The starting design is a 94-residue minibinder that lies against a helical surface of metazoan profilin. The structures and binding effects described here are computed rather than measured, so however reasonable they look, they remain predictions.

Target sequence: MNQMQNLLHEALIATGHVENGAIIRKKDISLRASSAGFSLTNDQMERFVTAFRDPPRTREEGLYFNDRKYQCVRADTSSIYAKYEKIGVVLVKTGSLIVVGTYNDNMYPSVCVEAVEKLASYFKEKDK

Starting design: MKNKKVKEEDKANLSLIIFVIGYYMSGDVKRKYIEEHAEDILKAKEKELKTAKKLYKKYGDSEKKFKYGDIEMSIKELIEALENIINAVKKLMQ

Structure prediction before any mutation:
Amino acid sequence: MNQMQNLLHEALIATGHVENGAIIRKKDISLRASSAGFSLTNDQMERFVTAFRDPPRTREEGLYFNDRKYQCVRADTSSIYAKYEKIGVVLVKTGSLIVVGTYNDNMYPSVCVEAVEKLASYFKEKDK
Amino acid sequence: MKNKKVKEEDKANLSLIIFVIGYYMSGDVKRKYIEEHAEDILKAKEKELKTAKKLYKKYGDSEKKFKYGDIEMSIKELIEALENIINAVKKLMQ
Repeated sequence: MNQMQNLLHEALIATGHVENGAIIRKKDISLRASSAGFSLTNDQMERFVTAFRDPPRTREEGLYFNDRKYQCVRADTSSIYAKYEKIGVVLVKTGSLIVVGTYNDNMYPSVCVEAVEKLASYFKEKDK
Repeated sequence: MKNKKVKEEDKANLSLIIFVIGYYMSGDVKRKYIEEHAEDILKAKEKELKTAKKLYKKYGDSEKKFKYGDIEMSIKELIEALENIINAVKKLMQ
């Protein structure tokens, strides 16, 4: 298991409040790591990358993922938190990556958000 | 032993290991997860331990502490923490 795959599991999945996770490289829109069974398509990854291009628009329009529209509770240049009922998607942008986490109705969204932000902060400090 | 400037690649490796150790120290890595994935965790921690020991040989006392966030460790302390995690995971497998 490579280094990013280890980070994904221990920092996100192991908390018990992140159902699926992924790490996307922005420049080529490639999947660098993902939890088992969470295979993002190129179209899905492109939507995540472009969602950061115009945060006010993303905040208004929401985030489309898996044939549903998630309503944003936050959208800025660094972070997008979107939910549909009790499930959600958390995106955090670094200099080169997007860290993705999802949660389901048995998980606490705030813990998922904290886990994704903490992992993204590691990558942000590494980029310095 | 002479002071030796730690290369950026080696600092990055140490910071990553410290970051992950922090999840174990805080209890964010849950027991259920450890029990379900014990062999994979051991494999990863043993690899991290080998890396840390290699860097300890290379640098020894050349730097006092390496840090990520609020956690600050020497290479020796990092090795000890990894050994403690490995032993704890092995006990859960018994």

The binder's first helix sets L16 and F19 against a largely nonpolar patch around target L7 and Y122. Farther along, binder V20 and Y24 meet target E10, while binder Y23 rests on target A11 and K118. In the binder's following loop, D28 pairs with target K118, and V29 and K30 cover target A14. Its second helix places Y33 on target A14, and both K45 and E48 near target E10. From its first strand, Y68 reaches target Y122 and E125. This design is the first lead, and each variant makes one substitution in the current lead.

## Variant 1: A12D

A12D, in the binder's first helix, outperforms the starting design in silico and becomes the current lead. Alanine and aspartate both only graze target Y122 and K126, so the contacts offer no clear explanation. A negative charge near the target's lysine may help, since electrostatic attraction does not require close packing.

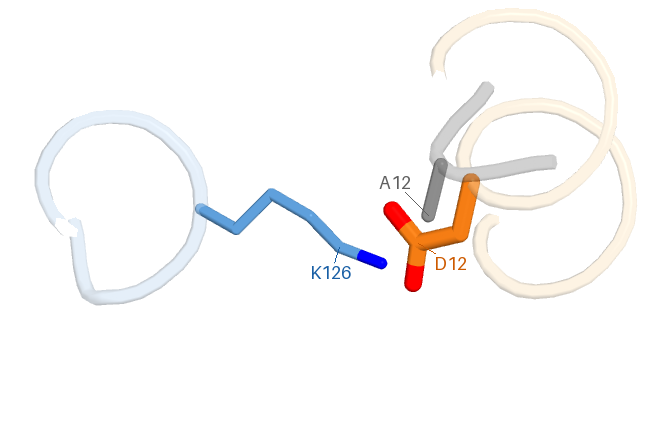
A12D beside target K126, with the old side chain in gray, the new one in orange and the target residue in blue. In every panel, a dashed line is a polar contact in that particular model; the text follows the consensus of the predictions, so the two can differ.

## Variant 2: Y23L

The predicted effect of Y23L, later in the same helix, is large and positive, and the substitution is carried forward. Tyrosine lies against target A11 and K118, whereas leucine settles against target E10 and A11. Binder V29 also takes over from V20 in packing against target E10. A compact aliphatic side chain probably fits the alanine methyl and the glutamate's methylene groups better than a long aromatic one, letting the neighboring loop sit closer.

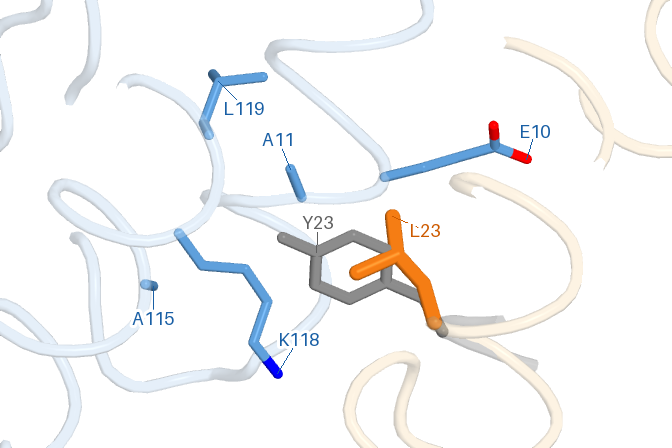
Y23L among target E10, A11, A115, K118 and L119.

## Variant 3: S15Y

S15Y is about level with the current lead by the score and is not kept. This first-helix serine skims target Y122 and K126, and tyrosine, for all its size, only skims Y122. A salt bridge that the current lead makes between binder D12 and target K126 disappears. The position seems too peripheral for a ring to find useful surface.

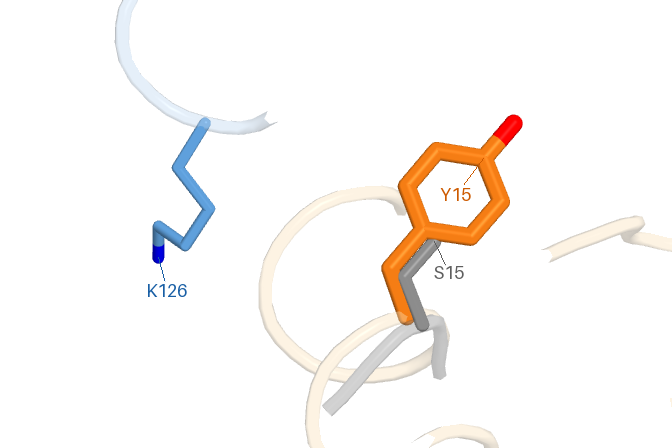
S15Y near target K126.

## Variant 4: V20N

With V20N, the design underperforms in silico, so valine stays. Either side chain makes only glancing contact from the first helix to target L7 and E10, though the variant lacks the salt bridge from binder D12 to target K126. That bridge also vanishes with S15Y at no evident cost. A likelier cause is that asparagine, a poor helix former, holds a polar amide near the interface without a partner.

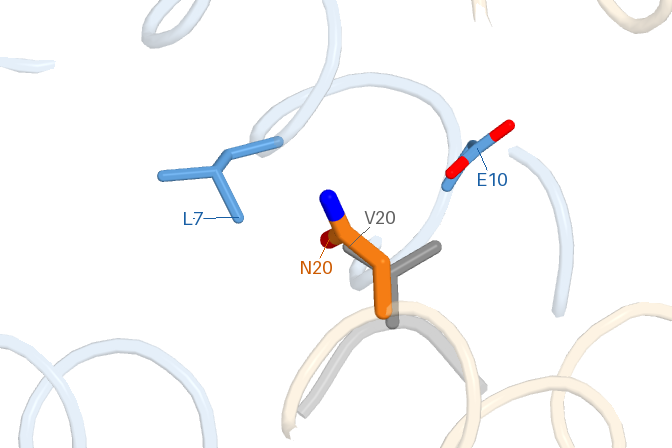
V20N facing target L7 and E10.

## Variant 5: Y68F

Y68F, on the binder's first strand, has an essentially neutral predicted effect and is set aside. Phenylalanine preserves the packing against target Y122 and E125 but gives up the hydrogen bond to the Y122 backbone. The tyrosine hydroxyl therefore appears to contribute little, perhaps because water is an equally good partner.

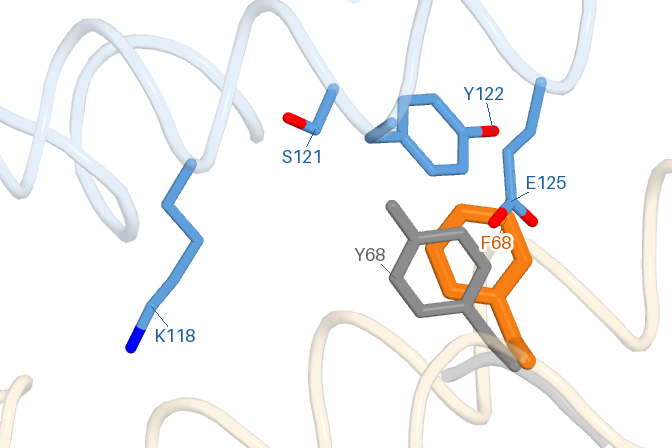
Y68F with target K118, S121, Y122 and E125.

## Variant 6: Y24R

By the score, Y24R is far inferior to the current lead, which keeps its tyrosine. That first-helix residue both hydrogen-bonds to target E10 and lies against it. Arginine offers a salt bridge without the packing, while binder V29 loses its contact with E10 and binder D12 its bridge to target K126. Complementary charge on a flexible chain apparently cannot replace a rigid ring that covers the glutamate and positions a donor beside it.

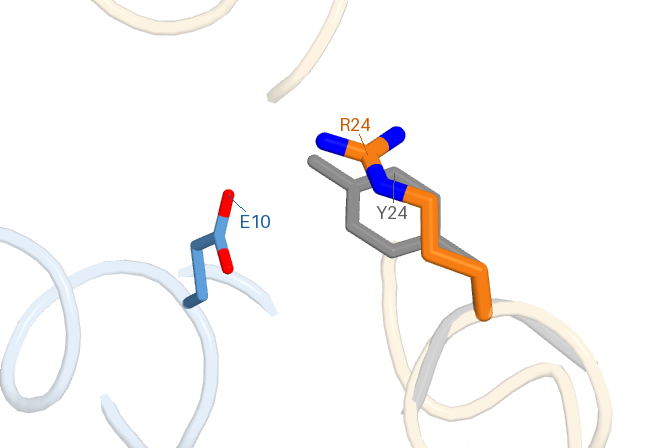
Y24R next to target E10.

## Variant 7: Y68R

Y68R performs much like the current lead in silico and is not adopted. Arginine retains tyrosine's packing against target Y122 and E125 and the hydrogen bond to the Y122 backbone. It adds a salt bridge to target E125, while the one between binder D12 and target K126 is lost. These changes may cancel, or the new pair may scarcely repay the cost of shedding water.

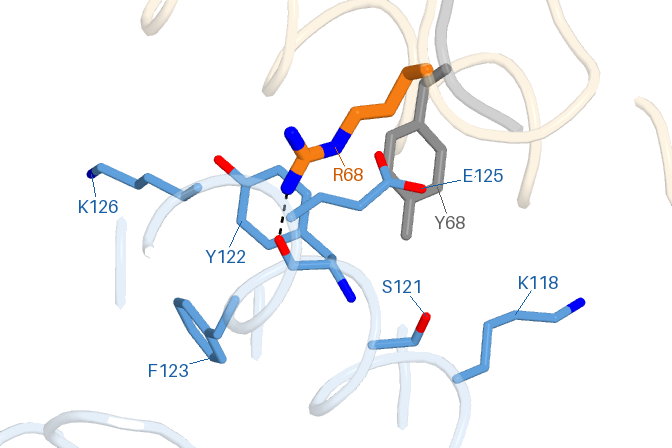
Y68R alongside target residues including Y122, E125 and K126.

## Variant 8: D28V

The loop substitution D28V makes no appreciable difference by the score, and aspartate remains. Its salt bridge to target K118 gives way to valine's faint contacts with target E10, A11, A14, T15 and K118. This ion pair seems to add little to predicted binding.

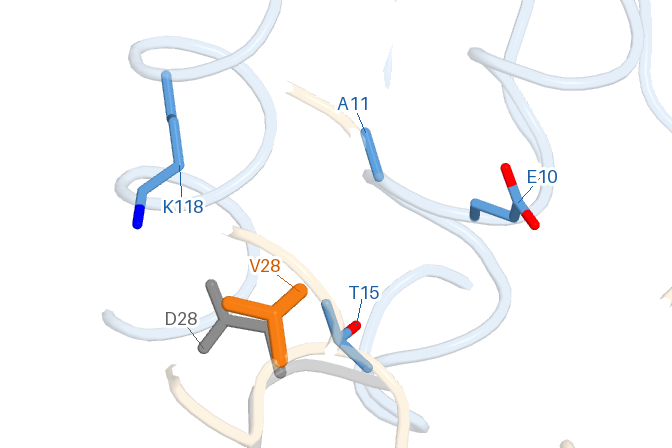
D28V amid target E10, A11, T15 and K118.

## Variant 9: Y68Q

Y68Q is superior by the score and joins A12D and Y23L in the current lead. Glutamine still rests on target Y122, though without tyrosine's bond to its backbone, and it hydrogen-bonds to target E125 where the ring only packed. The backbone of binder G69 also gains a hydrogen bond to E125. One reading is that a smaller residue than tyrosine, phenylalanine or arginine lets the adjoining loop approach the target.

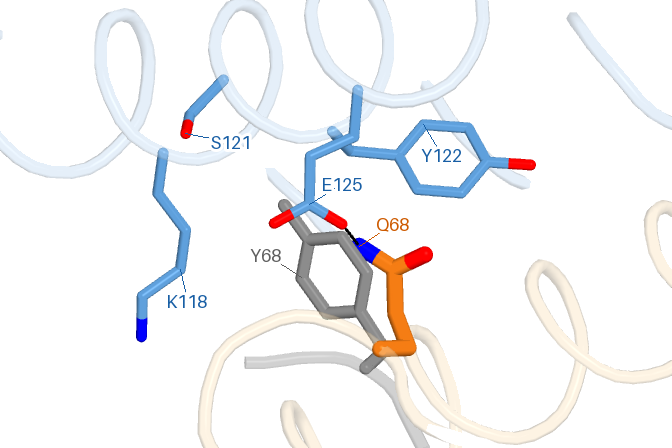
Y68Q with target K118, S121, Y122 and E125.

## Variant 10: L16V

For L16V the predicted effect is negligible, and leucine is retained. Valine reaches the same target residues from the first helix, namely Q3, L7 and Y122, and binder F19 picks up a contact with target A11. The patch seems able to accommodate either branched hydrophobic residue through small adjustments nearby.

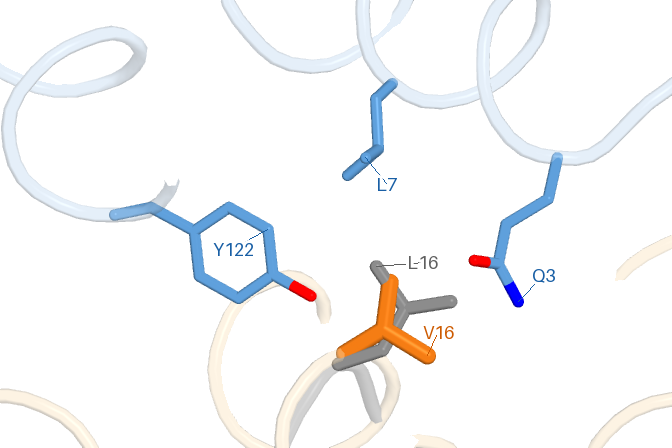
L16V against target Q3, L7 and Y122.

## Variant 11: Q68V

Q68V roughly matches the current lead in silico, so glutamine stays. Valine keeps the contact with target Y122, but its side chain cannot hydrogen-bond to target E125. This argues against glutamine's own hydrogen bond as the source of the earlier gain. Reduced bulk is the inference that better fits all the residues tried here.

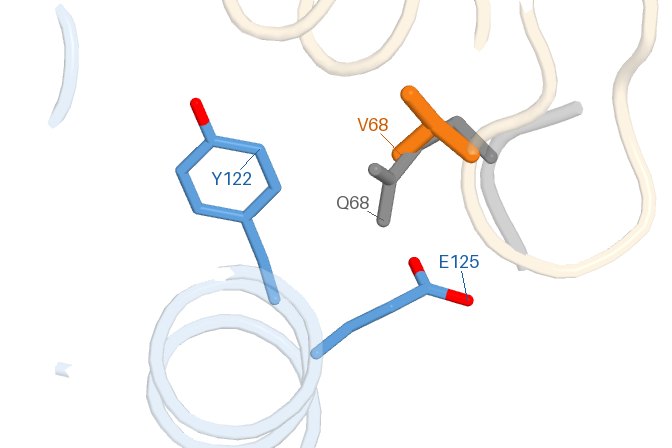
Q68V beside target Y122 and E125.

## Variant 12: D28W

D28W is neither superior nor inferior by the score and is not carried forward. In place of the salt bridge to target K118, tryptophan spreads over target A11, T15, E114, A115 and K118 and hydrogen-bonds to the A11 backbone. Binder S15 also gains a hydrogen bond to target K126. The contacts do not explain why this broader footprint brings no benefit.

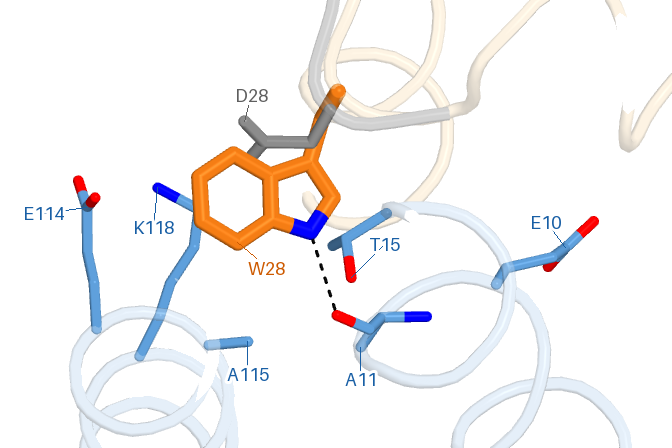
D28W among target E10, A11, T15, E114, A115 and K118.

## Variant 13: K45L

The predicted effect of K45L, in the binder's second helix, is negative, and lysine is kept. Lysine forms a salt bridge with target E10, whereas leucine finds no lasting contact with the target. Binder E48 no longer sits close to the like charge of E10, but any relief is evidently insufficient. This ion pair appears to matter more than the one made by binder D28.

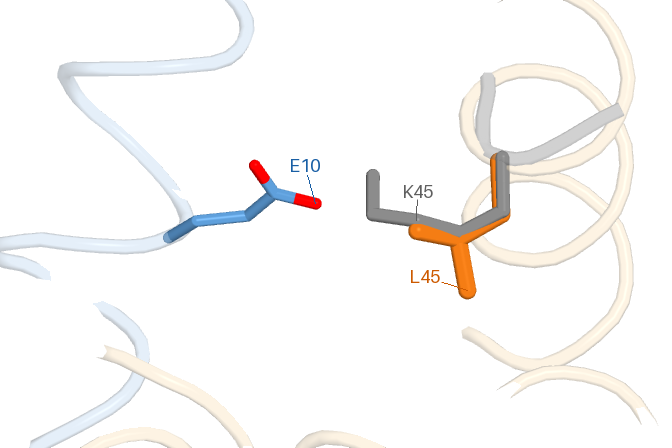
K45L near target E10.

## Variant 14: L23F

L23F underperforms the current lead in silico and is dropped. Phenylalanine trades leucine's contacts with target E10 and A11 for A11 and K118, the pattern seen with tyrosine. Elsewhere, binder D12 stops packing against target K126, and binder G69 loses its backbone hydrogen bond to target E125. Since both aromatic residues trail leucine, the ring itself is the likely difficulty, perhaps because it shifts how the binder sits.

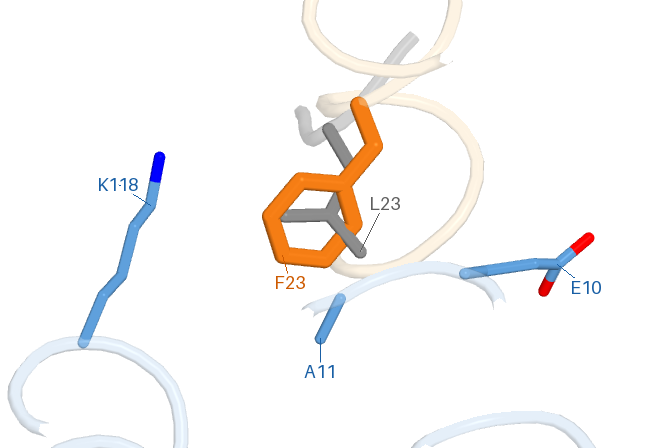
L23F with target E10, A11 and K118.

## Variant 15: S26M

S26M leaves the design about where it stands by the score, and the current lead is unchanged. Serine, near the end of the binder's first helix, just brushes target K118, and methionine makes no consistent target contact. The longer side chain presumably stays mostly in solvent.

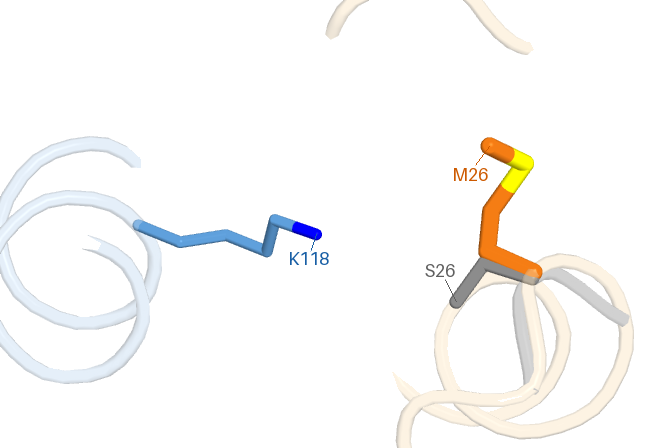
S26M near target K118.

## Variant 16: L23V

L23V is inferior by the score, so leucine again stays. Valine holds the contact with target A11 but loses the one with target E10, and a new contact between binder F19 and target A11 does not compensate. Valine seems too short for this site, just as the aromatic residues seem too large.

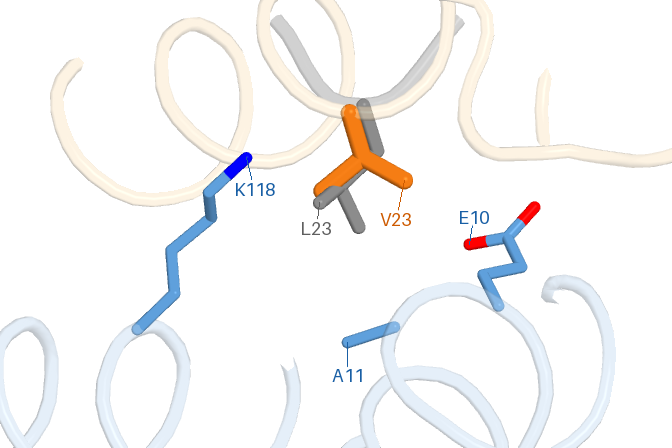
L23V facing target E10, A11 and K118.

## Variant 17: V20K

V20K performs on a par with the current lead in silico and is not adopted. Where valine lightly touches target L7 and E10, lysine lies along L7 and hydrogen-bonds to target N6. Its methylene chain may supply nonpolar surface while carrying the charged tip to a partner, which could explain why it is tolerated where the short, polar asparagine is not.

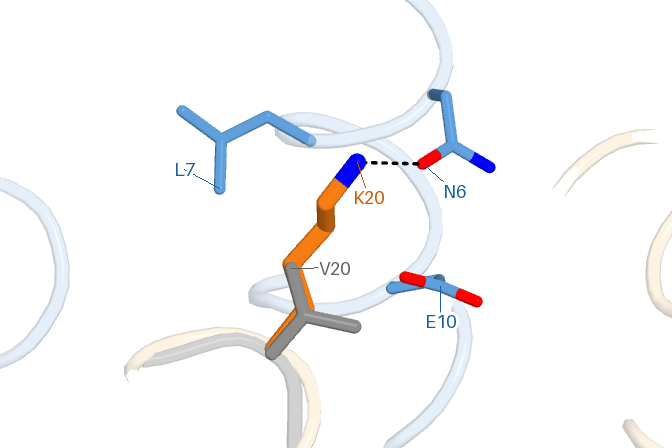
V20K beside target N6, L7 and E10.

## The resulting design

The best design of the series carries A12D, Y23L and Y68Q. It far outperforms the starting design in silico, and its interface is predicted with confidence.

Final design: MKNKKVKEEDKDNLSLIIFVIGLYMSGDVKRKYIEEHAEDILKAKEKELKTAKKLYKKYGDSEKKFKQGDIEMSIKELIEALENIINAVKKLMQ

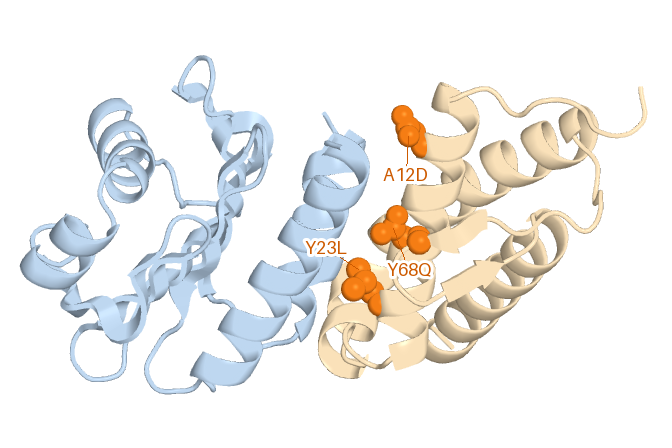
The whole final complex, with profilin in pale blue, the binder in pale orange and the side chains from A12D, Y23L and Y68Q as orange spheres.

## What this surface of profilin asks of a binder

The predictions favor a close fit around target E10 and A11. On the binder, that means leucine at position 23 to span both, tyrosine at 24 to cover and hydrogen-bond the glutamate, and lysine at 45 to pair with its charge. They disfavor an aromatic residue or the shorter valine at 23, arginine at 24, leucine at 45 and asparagine at nearby position 20.

Binder L16 and F19 provide the nonpolar contact with target L7 and Y122, with valine serving equally at 16. Binder V29, K30 and Y33 cover target A14, although these, like F19, are not varied in this series. Toward target E125 and K126, the predictions favor a modestly sized residue such as glutamine or valine at binder position 68, and aspartate over alanine at 12. Larger side chains at binder positions 15, 26 and 28 bring no predicted gain in binding, even where they add contacts.